The target was the ribonuclease P protein component from Flavobacteriaceae.

Target sequence: MNQKFGKKDRLKSKKIIDRLFIEGKSVKSYPLKLVYVPEDNSDETGLNTAVSVPKKLVKTAVQRNRIKRLMREVFRKNKYLVINQLTSSYAFMFIYISRDEISYEQLEKSMIKVLEKFNDQHKAAEKVQ

Starting nanobody, numbered sequentially along the chain: EVQLLESGGGEVQPGGSLRLSCAASGFTLGSYTMSWYRQAPGKQREWVSVIYEGGDISYAESVKGRFTISRDNAKNTLYLQMSSLRAEDTAVYYCVRITSYFEDDDVIEAEYWGQGTLVTVKP

Backbone model:
Amino acid sequence: MNQKFGKKDRLKSKKIIDRLFIEGKSVKSYPLKLVYVPEDNSDETGLNTAVSVPKKLVKTAVQRNRIKRLMREVFRKNKYLVINQLTSSYAFMFIYISRDEISYEQLEKSMIKVLEKFNDQHKAAEKVQ
Amino acid sequence: EVQLLESGGGEVQPGGSLRLSCAASGFTLGSYTMSWYRQAPGKQREWVSVIYEGGDISYAESVKGRFTISRDNAKNTLYLQMSSLRAEDTAVYYCVRITSYFEDDDVIEAEYWGQGTLVTVKP
Repeated sequence: MNQKFGKKDRLKSKKIIDRLFIEGKSVKSYPLKLVYVPEDNSDETGLNTAVSVPKKLVKTAVQRNRIKRLMREVFRKNKYLVINQLTSSYAFMFIYISRDEISYEQLEKSMIKVLEKFNDQHKAAEKVQ
Repeated sequence: EVQLLESGGGEVQPGGSLRLSCAASGFTLGSYTMSWYRQAPGKQREWVSVIYEGGDISYAESVKGRFTISRDNAKNTLYLQMSSLRAEDTAVYYCVRITSYFEDDDVIEAEYWGQGTLVTVKP
């Protein structure tokens, strides 16, 4: 099995996932949940993005892979909604929270909404501190 | 087998201090993300503090400046130094080991919890 990361890279990846689950904030627009956390990247502003389609909700690998491809594609098309407003780097995890299949059009509407909620929520949190 | 044993709880007056310990066995504590959680009577469990594998530390807002998480890898022990204690800090405190990884289409999270130690801050 080919490993994608060295030891240092694996620790960083695992730390980011741990941070998402421990300290992460979230926004929802059914069937999407976005969990996010600020990420230290001193030289760049941007996003590290992952998608998750839980086996407990979507049973077959074929269906999960289709939904993951859709989630990546609709995000790629709409990431401009958040990239121009970022003041720092973030780690994003999009989680599919439905048992049902979805059309591209429906998923895109939910993606746009969840990104708008992210913009509103992270800006409000920055003002508090 | 993974085991986490908390100690150091007790009664304390407001403004007082306590140091909680969590003795770990069955694994190398410094190789894992370790956290403290607490649960007040009738409330949900609440995250308190975390020390990540790489040594980075974070605190819940309600305890920043009053609590300090640390670890001693030679003793395989996690600590929570609590100061300026308040009535709302009364809770059972849990030591937690967290392991997360990405597998296929899902994120798997494994949490190992200690038995807890009671901290009571008198009114």

All structures and outcomes described here were computed, and none was measured.

## Step 1: Position 103

Changing the binder's Glu103 to Asp, in CDR3, left predicted binding about the same. The glutamate had no steady partner, whereas the shorter aspartate formed a salt bridge with target Lys55. The new ion pair brought no evident benefit, and the starting design remained the parent sequence.

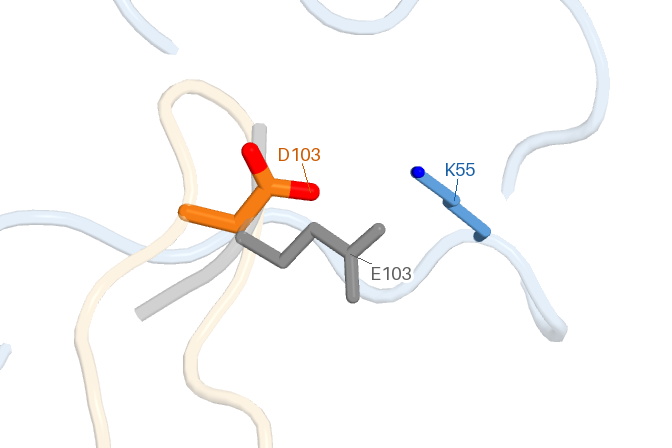
Glu103 to Asp beside target Lys55, with the old side chain gray, the new one orange and target residues blue. Throughout, dashed lines are the polar contacts of just the one model drawn; the text counts only contacts that most of the models share.

## Step 2: Positions 58, 100 and 107

With Ser58 to Phe in CDR2, and Ser100 to Gly and Val107 to Ile in CDR3, predicted affinity fell sharply. Ser58 had hydrogen-bonded to target Glu23, the Ser100 backbone to target Asp18, and Val107 had rested against target Phe21 and Met93. The variant could not be placed reliably, so its contacts were unknown.

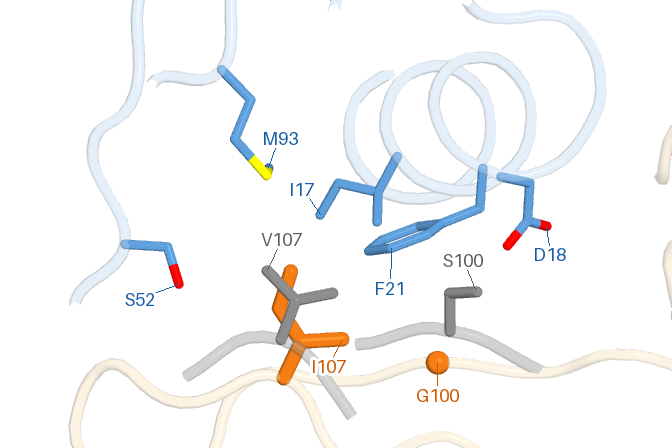
Val107 to Ile and Ser100 to Gly, overlaid on the earlier pose near target Asp18, Phe21 and Met93.

## Step 3: Positions 35, 52, 58 and 104

Ser35 to Lys in CDR1, Tyr52 to Arg and Ser58 to Gly in CDR2, and Asp104 to Glu in CDR3 greatly reduced predicted binding. No dependable complex emerged. In the parent sequence, Tyr52 and Ser58 both hydrogen-bonded to target Glu23, Ser35 grazed target Ile22, and Asp104 paired with target Lys55. Added positive charge may have suited this basic target poorly, but no replacement was isolated.

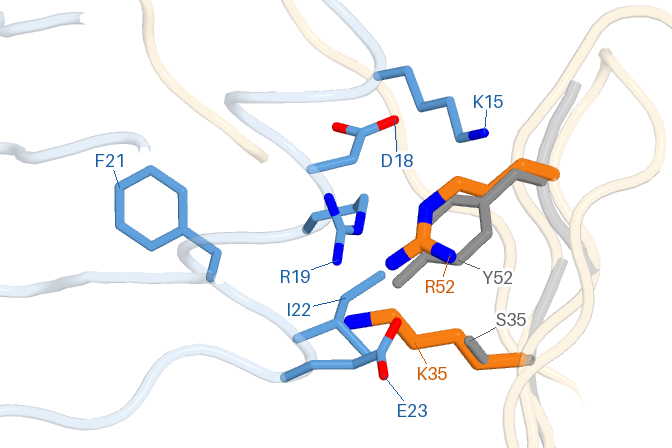
Tyr52 to Arg and Ser35 to Lys, overlaid on the earlier pose near target Arg19, Ile22 and Glu23.

## Step 4: Position 58

Ser58 to Tyr, made alone, scored far below the parent sequence and left the binding mode uncertain. Both side chains carry a hydroxyl, but tyrosine holds it much farther from the backbone and probably could not reproduce serine's hydrogen bond to target Glu23.

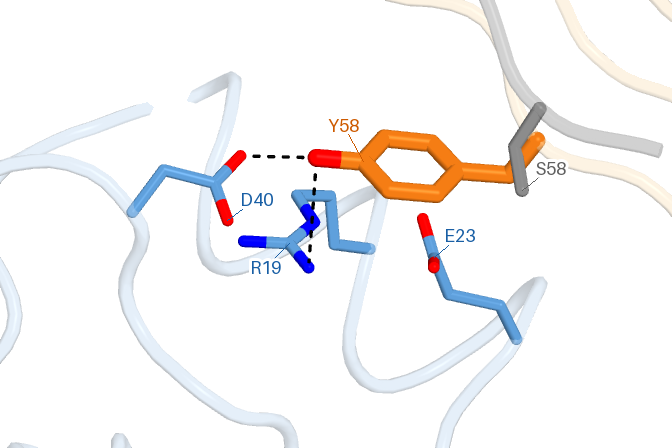
Ser58 to Tyr with target Arg19, Glu23 and Asp40.

## Step 5: Position 109

After the CDR3 replacement Glu109 to Ala, predicted affinity rose. Both residues lay against target Phe21, so the contacts alone did not explain the gain. Plausibly, a methyl group suited the aromatic ring better than a carboxylate, which is costly to strip of water. Ala109 was carried forward.

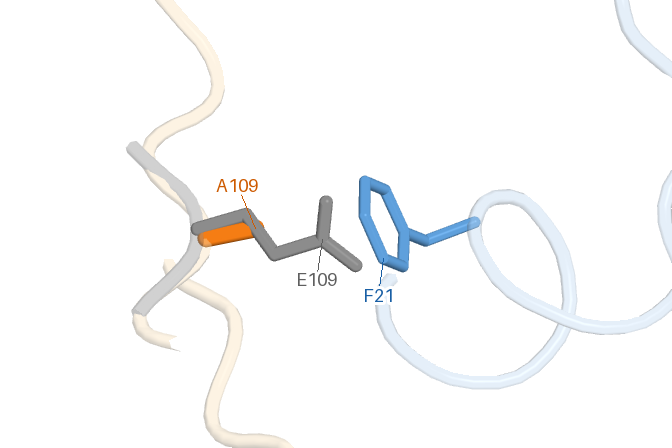
Glu109 to Ala beside target Phe21.

## Step 6: Positions 99, 103 and 110

Thr99 to Asp, Glu103 to Asp and Ala110 to Asp, all in CDR3, improved predicted binding. Thr99 had only brushed target Lys14 and Asp18, whereas Asp99 formed a salt bridge with that lysine. Asp103 paired with target Lys55, and position 110 still had no steady partner. Asp105 and Asp106 also regained their starting contacts with target Val53 and Pro54.

Better charge complementarity was a likely reason, although Asp103 alone had made little difference in step 1. All three replacements entered the parent sequence.

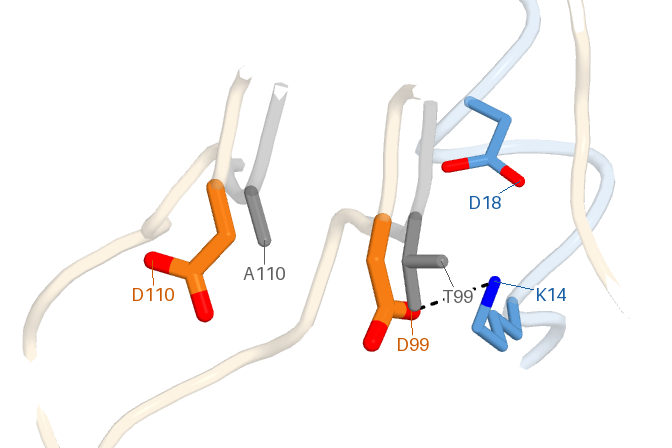
Thr99 to Asp and Ala110 to Asp with target Lys14 and Asp18.

## Step 7: Positions 30, 98, 105 and 109

Gly30 to Ser in CDR1 was combined with Ile98 to Tyr, Asp105 to Gly and Ala109 to Gly in CDR3, and predicted affinity was lower. Gly105 kept the backbone hydrogen bond with target Val53 but gave up salt bridges to target Arg64 and Lys68. Binder positions 98, 109 and 111 lost touch with target Phe21, although Val107 gained it, and position 30 stayed out of contact. Either the ionic or the packing losses could have been responsible.

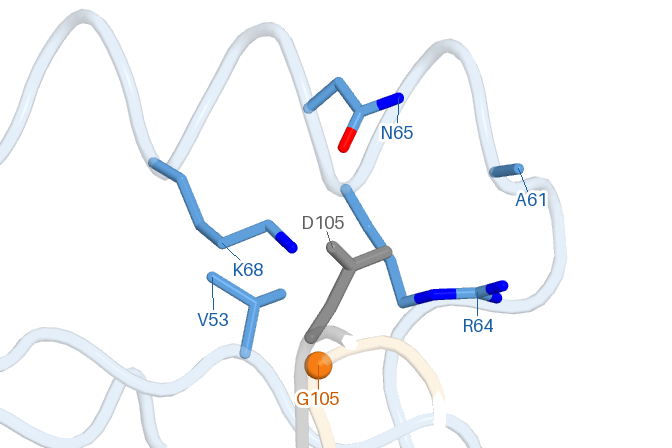
Asp105 to Gly with target Val53, Arg64 and Lys68.

## Step 8: Positions 56, 99 and 106

The variant with Asp56 to Glu in CDR2, and Asp99 to Phe and Asp106 to Tyr in CDR3, was expected to be a weaker binder. Glu56 preserved the salt bridge to target Lys15. Phe99 leaned on target Lys14 without pairing with its charge, and Tyr106 stayed against target Pro54 but lost the hydrogen bond to the target's Lys55 backbone. Aromatic packing apparently did not repay the lost polar contacts.

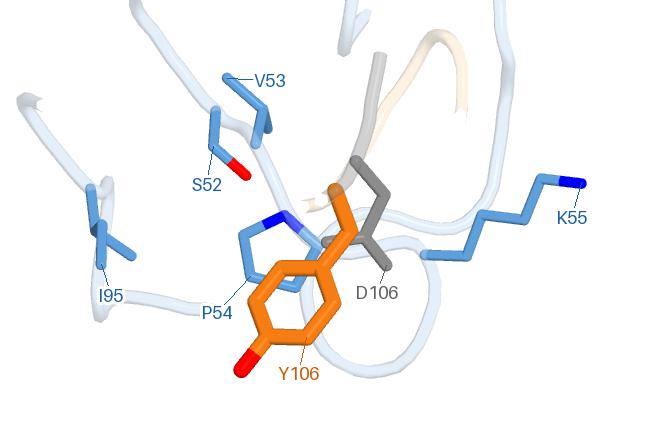
Asp106 to Tyr near target Ser52, Pro54 and Lys55.

## Step 9: Positions 56, 103, 106 and 111

Asp56 to Tyr, Asp103 to Tyr, Asp106 to Tyr and Glu111 to Trp together scored far below the parent sequence, with no trustworthy placement. The aspartates had engaged target Lys15, Pro54 and Lys55, and Glu111 in CDR3 had touched target Phe21. Trading so much negative charge for bulky rings probably spoiled both attraction and fit.

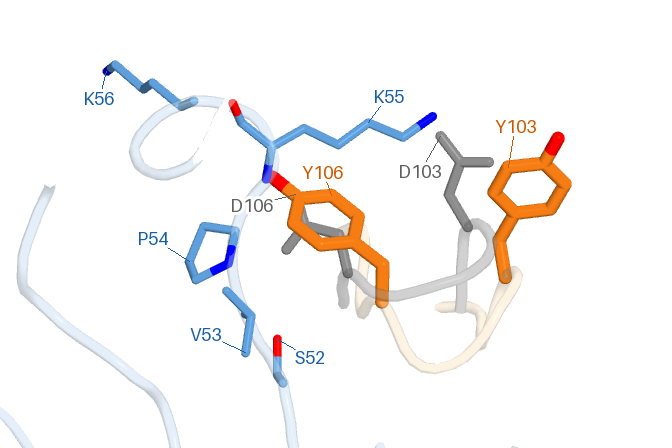
Asp106 to Tyr and Asp103 to Tyr near target Pro54, Lys55 and Lys56.

## Step 10: Positions 35, 102, 104 and 111

Ser35 to Thr in CDR1, with Phe102 to Trp, Asp104 to Gln and Glu111 to Thr in CDR3, gave higher predicted affinity. Phe102 had contacted target Ile17 and Met93. The larger indole kept both, reached target Ala50, Val51 and Ser52, and hydrogen-bonded to the target's Leu11 backbone, which a phenyl ring cannot do.

Gln104 hydrogen-bonded to target Lys55 and Arg64, where the aspartate had merely rested on the lysine. Thr35, with its extra methyl, settled against target Ile22, and Thr111 stayed on target Phe21. The tryptophan changed the contacts most, but the gain belonged to the set, which was carried forward.

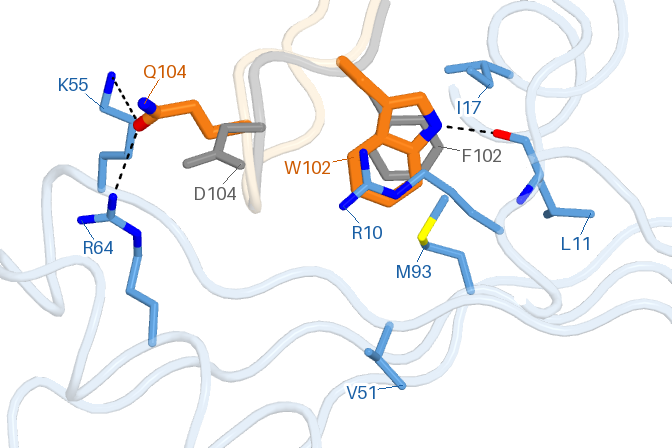
Phe102 to Trp and Asp104 to Gln with target Leu11, Ile17, Lys55, Arg64 and Met93.

## Step 11: Positions 52, 100 and 102

Following Tyr52 to His, Ser100 to Gln and Trp102 to Ile, predicted affinity fell steeply, and no credible complex was found. Tyr52 had spanned target Lys15, Asp18 and Arg19, while Ser100 had fitted against target Ile17 and Asp18. Isoleucine lacks the reach and hydrogen-bond donor of the indole, so several anchors may have failed together.

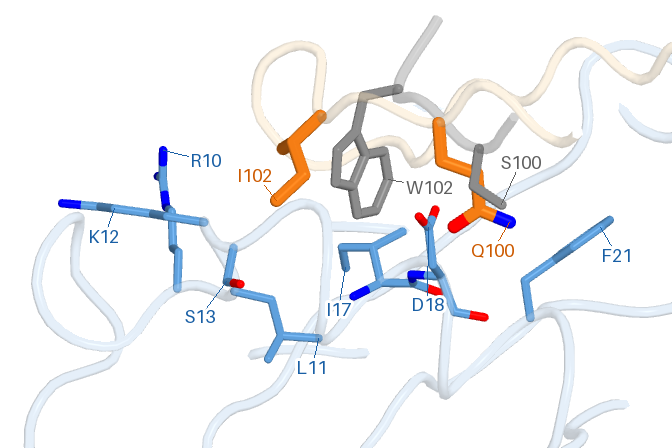
Trp102 to Ile and Ser100 to Gln near target Leu11, Ile17 and Asp18.

## Step 12: Positions 33, 58 and 107

Thr33 to His in CDR1, together with Ser58 to Tyr and Val107 to Arg, strongly reduced predicted binding. His33 retained the hydrogen bond to target Asp18, while Tyr58 lay against target Arg19 and Glu23 without serine's hydrogen bond. Arg107 left target Ser52 and Met93 and paired with target Asp18, but sat near the like charge of target Lys14, which lost its salt bridge to Asp99. Repulsion may have contributed, although Tyr58 alone had already been very costly.

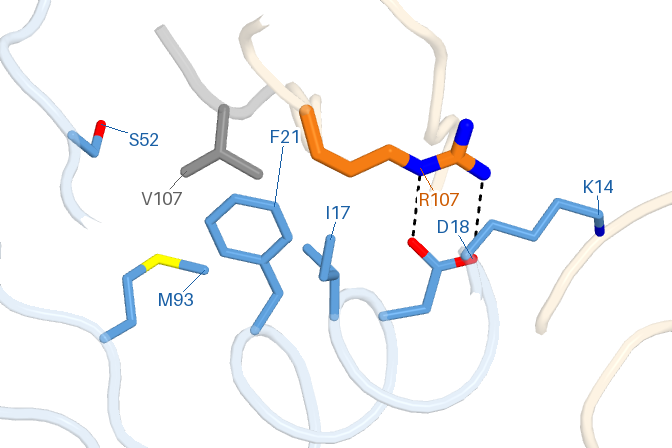
Val107 to Arg among target Lys14, Ile17, Asp18 and Phe21.

## Step 13: Position 100

With Ser100 to Thr, predicted binding was essentially unchanged. Threonine kept the side-chain hydrogen bond to target Asp18 and additionally touched target Phe21, but its backbone no longer bonded to that aspartate. Gain and loss perhaps cancelled, and serine was retained.

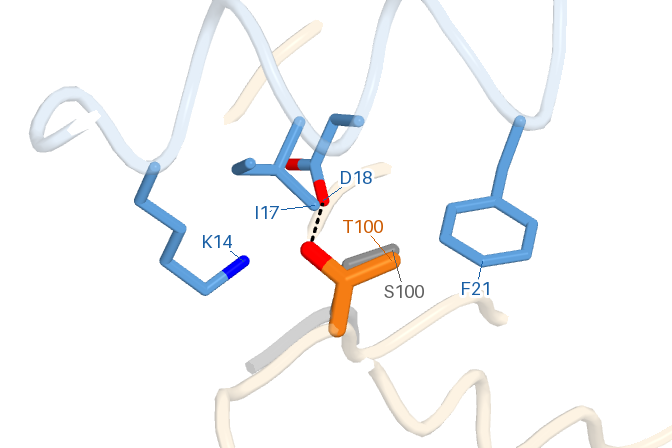
Ser100 to Thr with target Ile17, Asp18 and Phe21.

## Step 14: Position 104

Reverting Gln104 to Asp scored about level with the parent sequence. Hydrogen bonds to target Lys55 and Arg64 gave way to packing on the lysine and a salt bridge with the arginine. Glutamine stayed, although this suggested that the gain in step 10 came mainly from the other replacements.

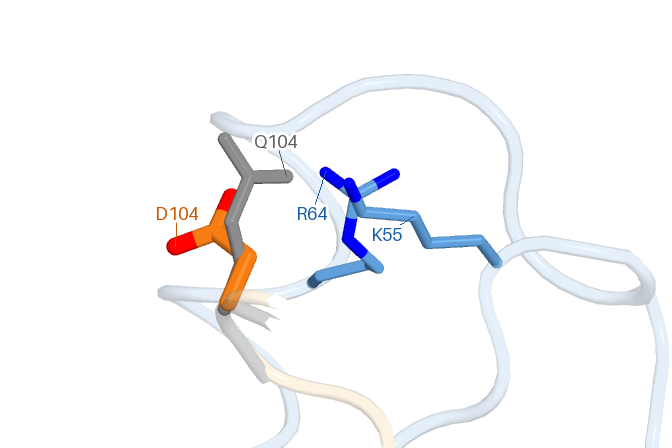
Gln104 to Asp with target Lys55 and Arg64.

## Step 15: Position 105

Asp105 to Lys was expected to make a much weaker binder. The salt bridges to target Arg64 and Lys68 and the backbone pairing with target Val53 disappeared, leaving a backbone hydrogen bond to Lys68. Trp102 and Gln104 also lost their bonds to target Leu11 and Lys55. Reversing the charge beside this basic patch probably displaced the surrounding loop.

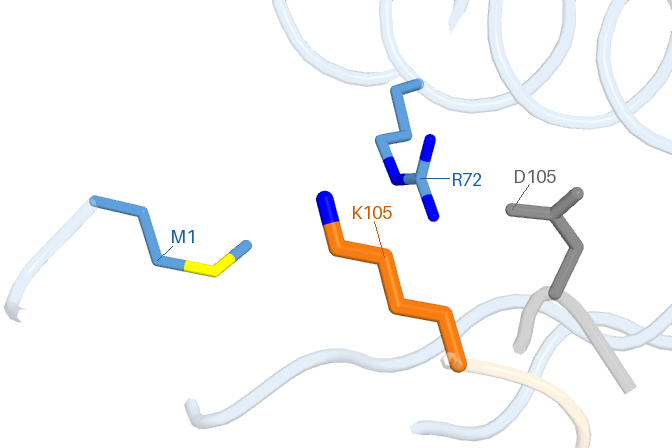
Asp105 to Lys with target Met1 and Arg72, the old binder overlaid on the new pose.

## Step 16: Positions 58, 100, 106 and 109

For Ser58 to Asn, Ser100 to Lys, Asp106 to Ala and Ala109 to Gly, predicted affinity was far lower. Asn58 still hydrogen-bonded to target Glu23. However, Lys100 lost the hold on target Ile17 and Asp18, meeting target Lys14 and Phe21 instead. Ala106 released target Pro54 and Lys55, and Gly109 no longer reached Phe21. The damage seemed to lie in CDR3 but could not be apportioned.

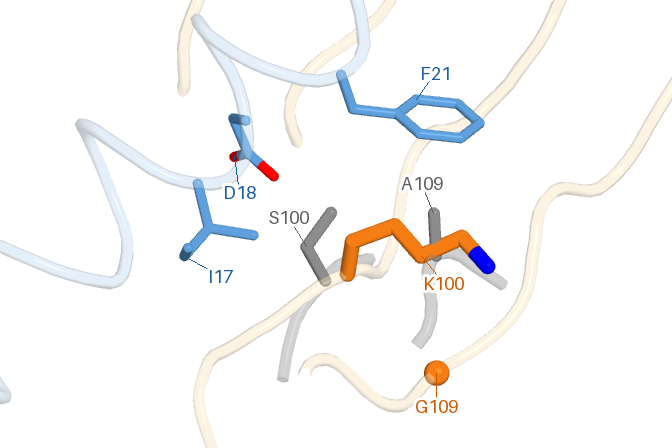
Ser100 to Lys and Ala109 to Gly with target Ile17, Asp18 and Phe21.

## Step 17: Position 106

Asp106 to Asn lowered predicted affinity. The similarly shaped amide kept the contact with target Pro54 and the hydrogen bond to the target's Lys55 backbone, but no longer packed against that lysine. Gln104 and Val107 lost hydrogen bonds to target Arg64 and Ser52, respectively, suggesting that the negative charge had helped seat the loop.

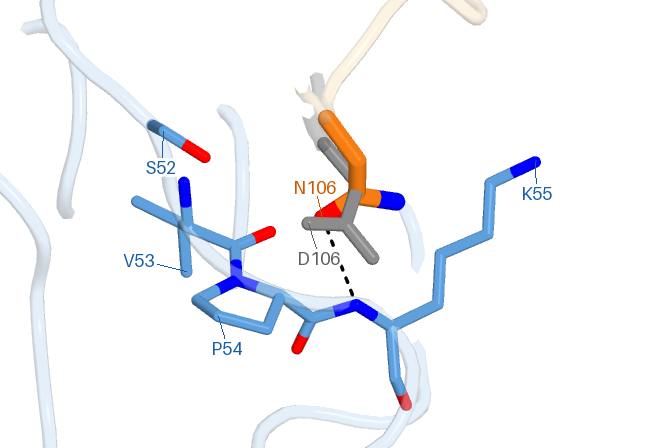
Asp106 to Asn near target Ser52, Pro54 and Lys55.

## The resulting design

The best design was that of step 10: EVQLLESGGGEVQPGGSLRLSCAASGFTLGSYTMTWYRQAPGKQREWVSVIYEGGDISYAESVKGRFTISRDNAKNTLYLQMSSLRAEDTAVYYCVRIDSYWDQDDVIADTYWGQGTLVTVKP

It carried Ser35 to Thr, Thr99 to Asp, Phe102 to Trp, Glu103 to Asp, Asp104 to Gln, Glu109 to Ala, Ala110 to Asp and Glu111 to Thr. Its predicted affinity was far higher than that of the starting nanobody, although the interface was modelled with only moderate confidence.

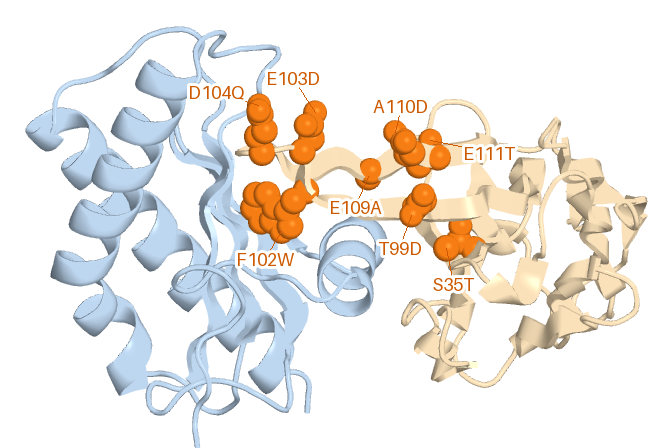
The final complex, with the target pale blue, the binder pale orange and side chains differing from the start as orange spheres.

The predictions favored an acidic binder facing the target's basic residues. Single replacements supported Asp105 beside target Arg64 and Lys68, and Asp106 beside target Lys55. Support for Asp56 and Asp99, opposite target Lys15 and Lys14, was less direct. Position 103 accepted either acid, and position 104 accepted glutamine or aspartate.

They also favored a design with Trp102 against target Ile17 and Met93, Val107 alongside it, and uncharged Thr35, Ile98 and Ala109 over the patch formed by target Phe21 and Ile22. Hydroxyl groups served the target's acids, with serine or threonine at position 100 for Asp18, and Tyr52 and Ser58 for Glu23. The clearest things to avoid were lysine at 105, tyrosine at 58 and loss of the charge at 106, along with exchanging several acidic residues for aromatic ones at once.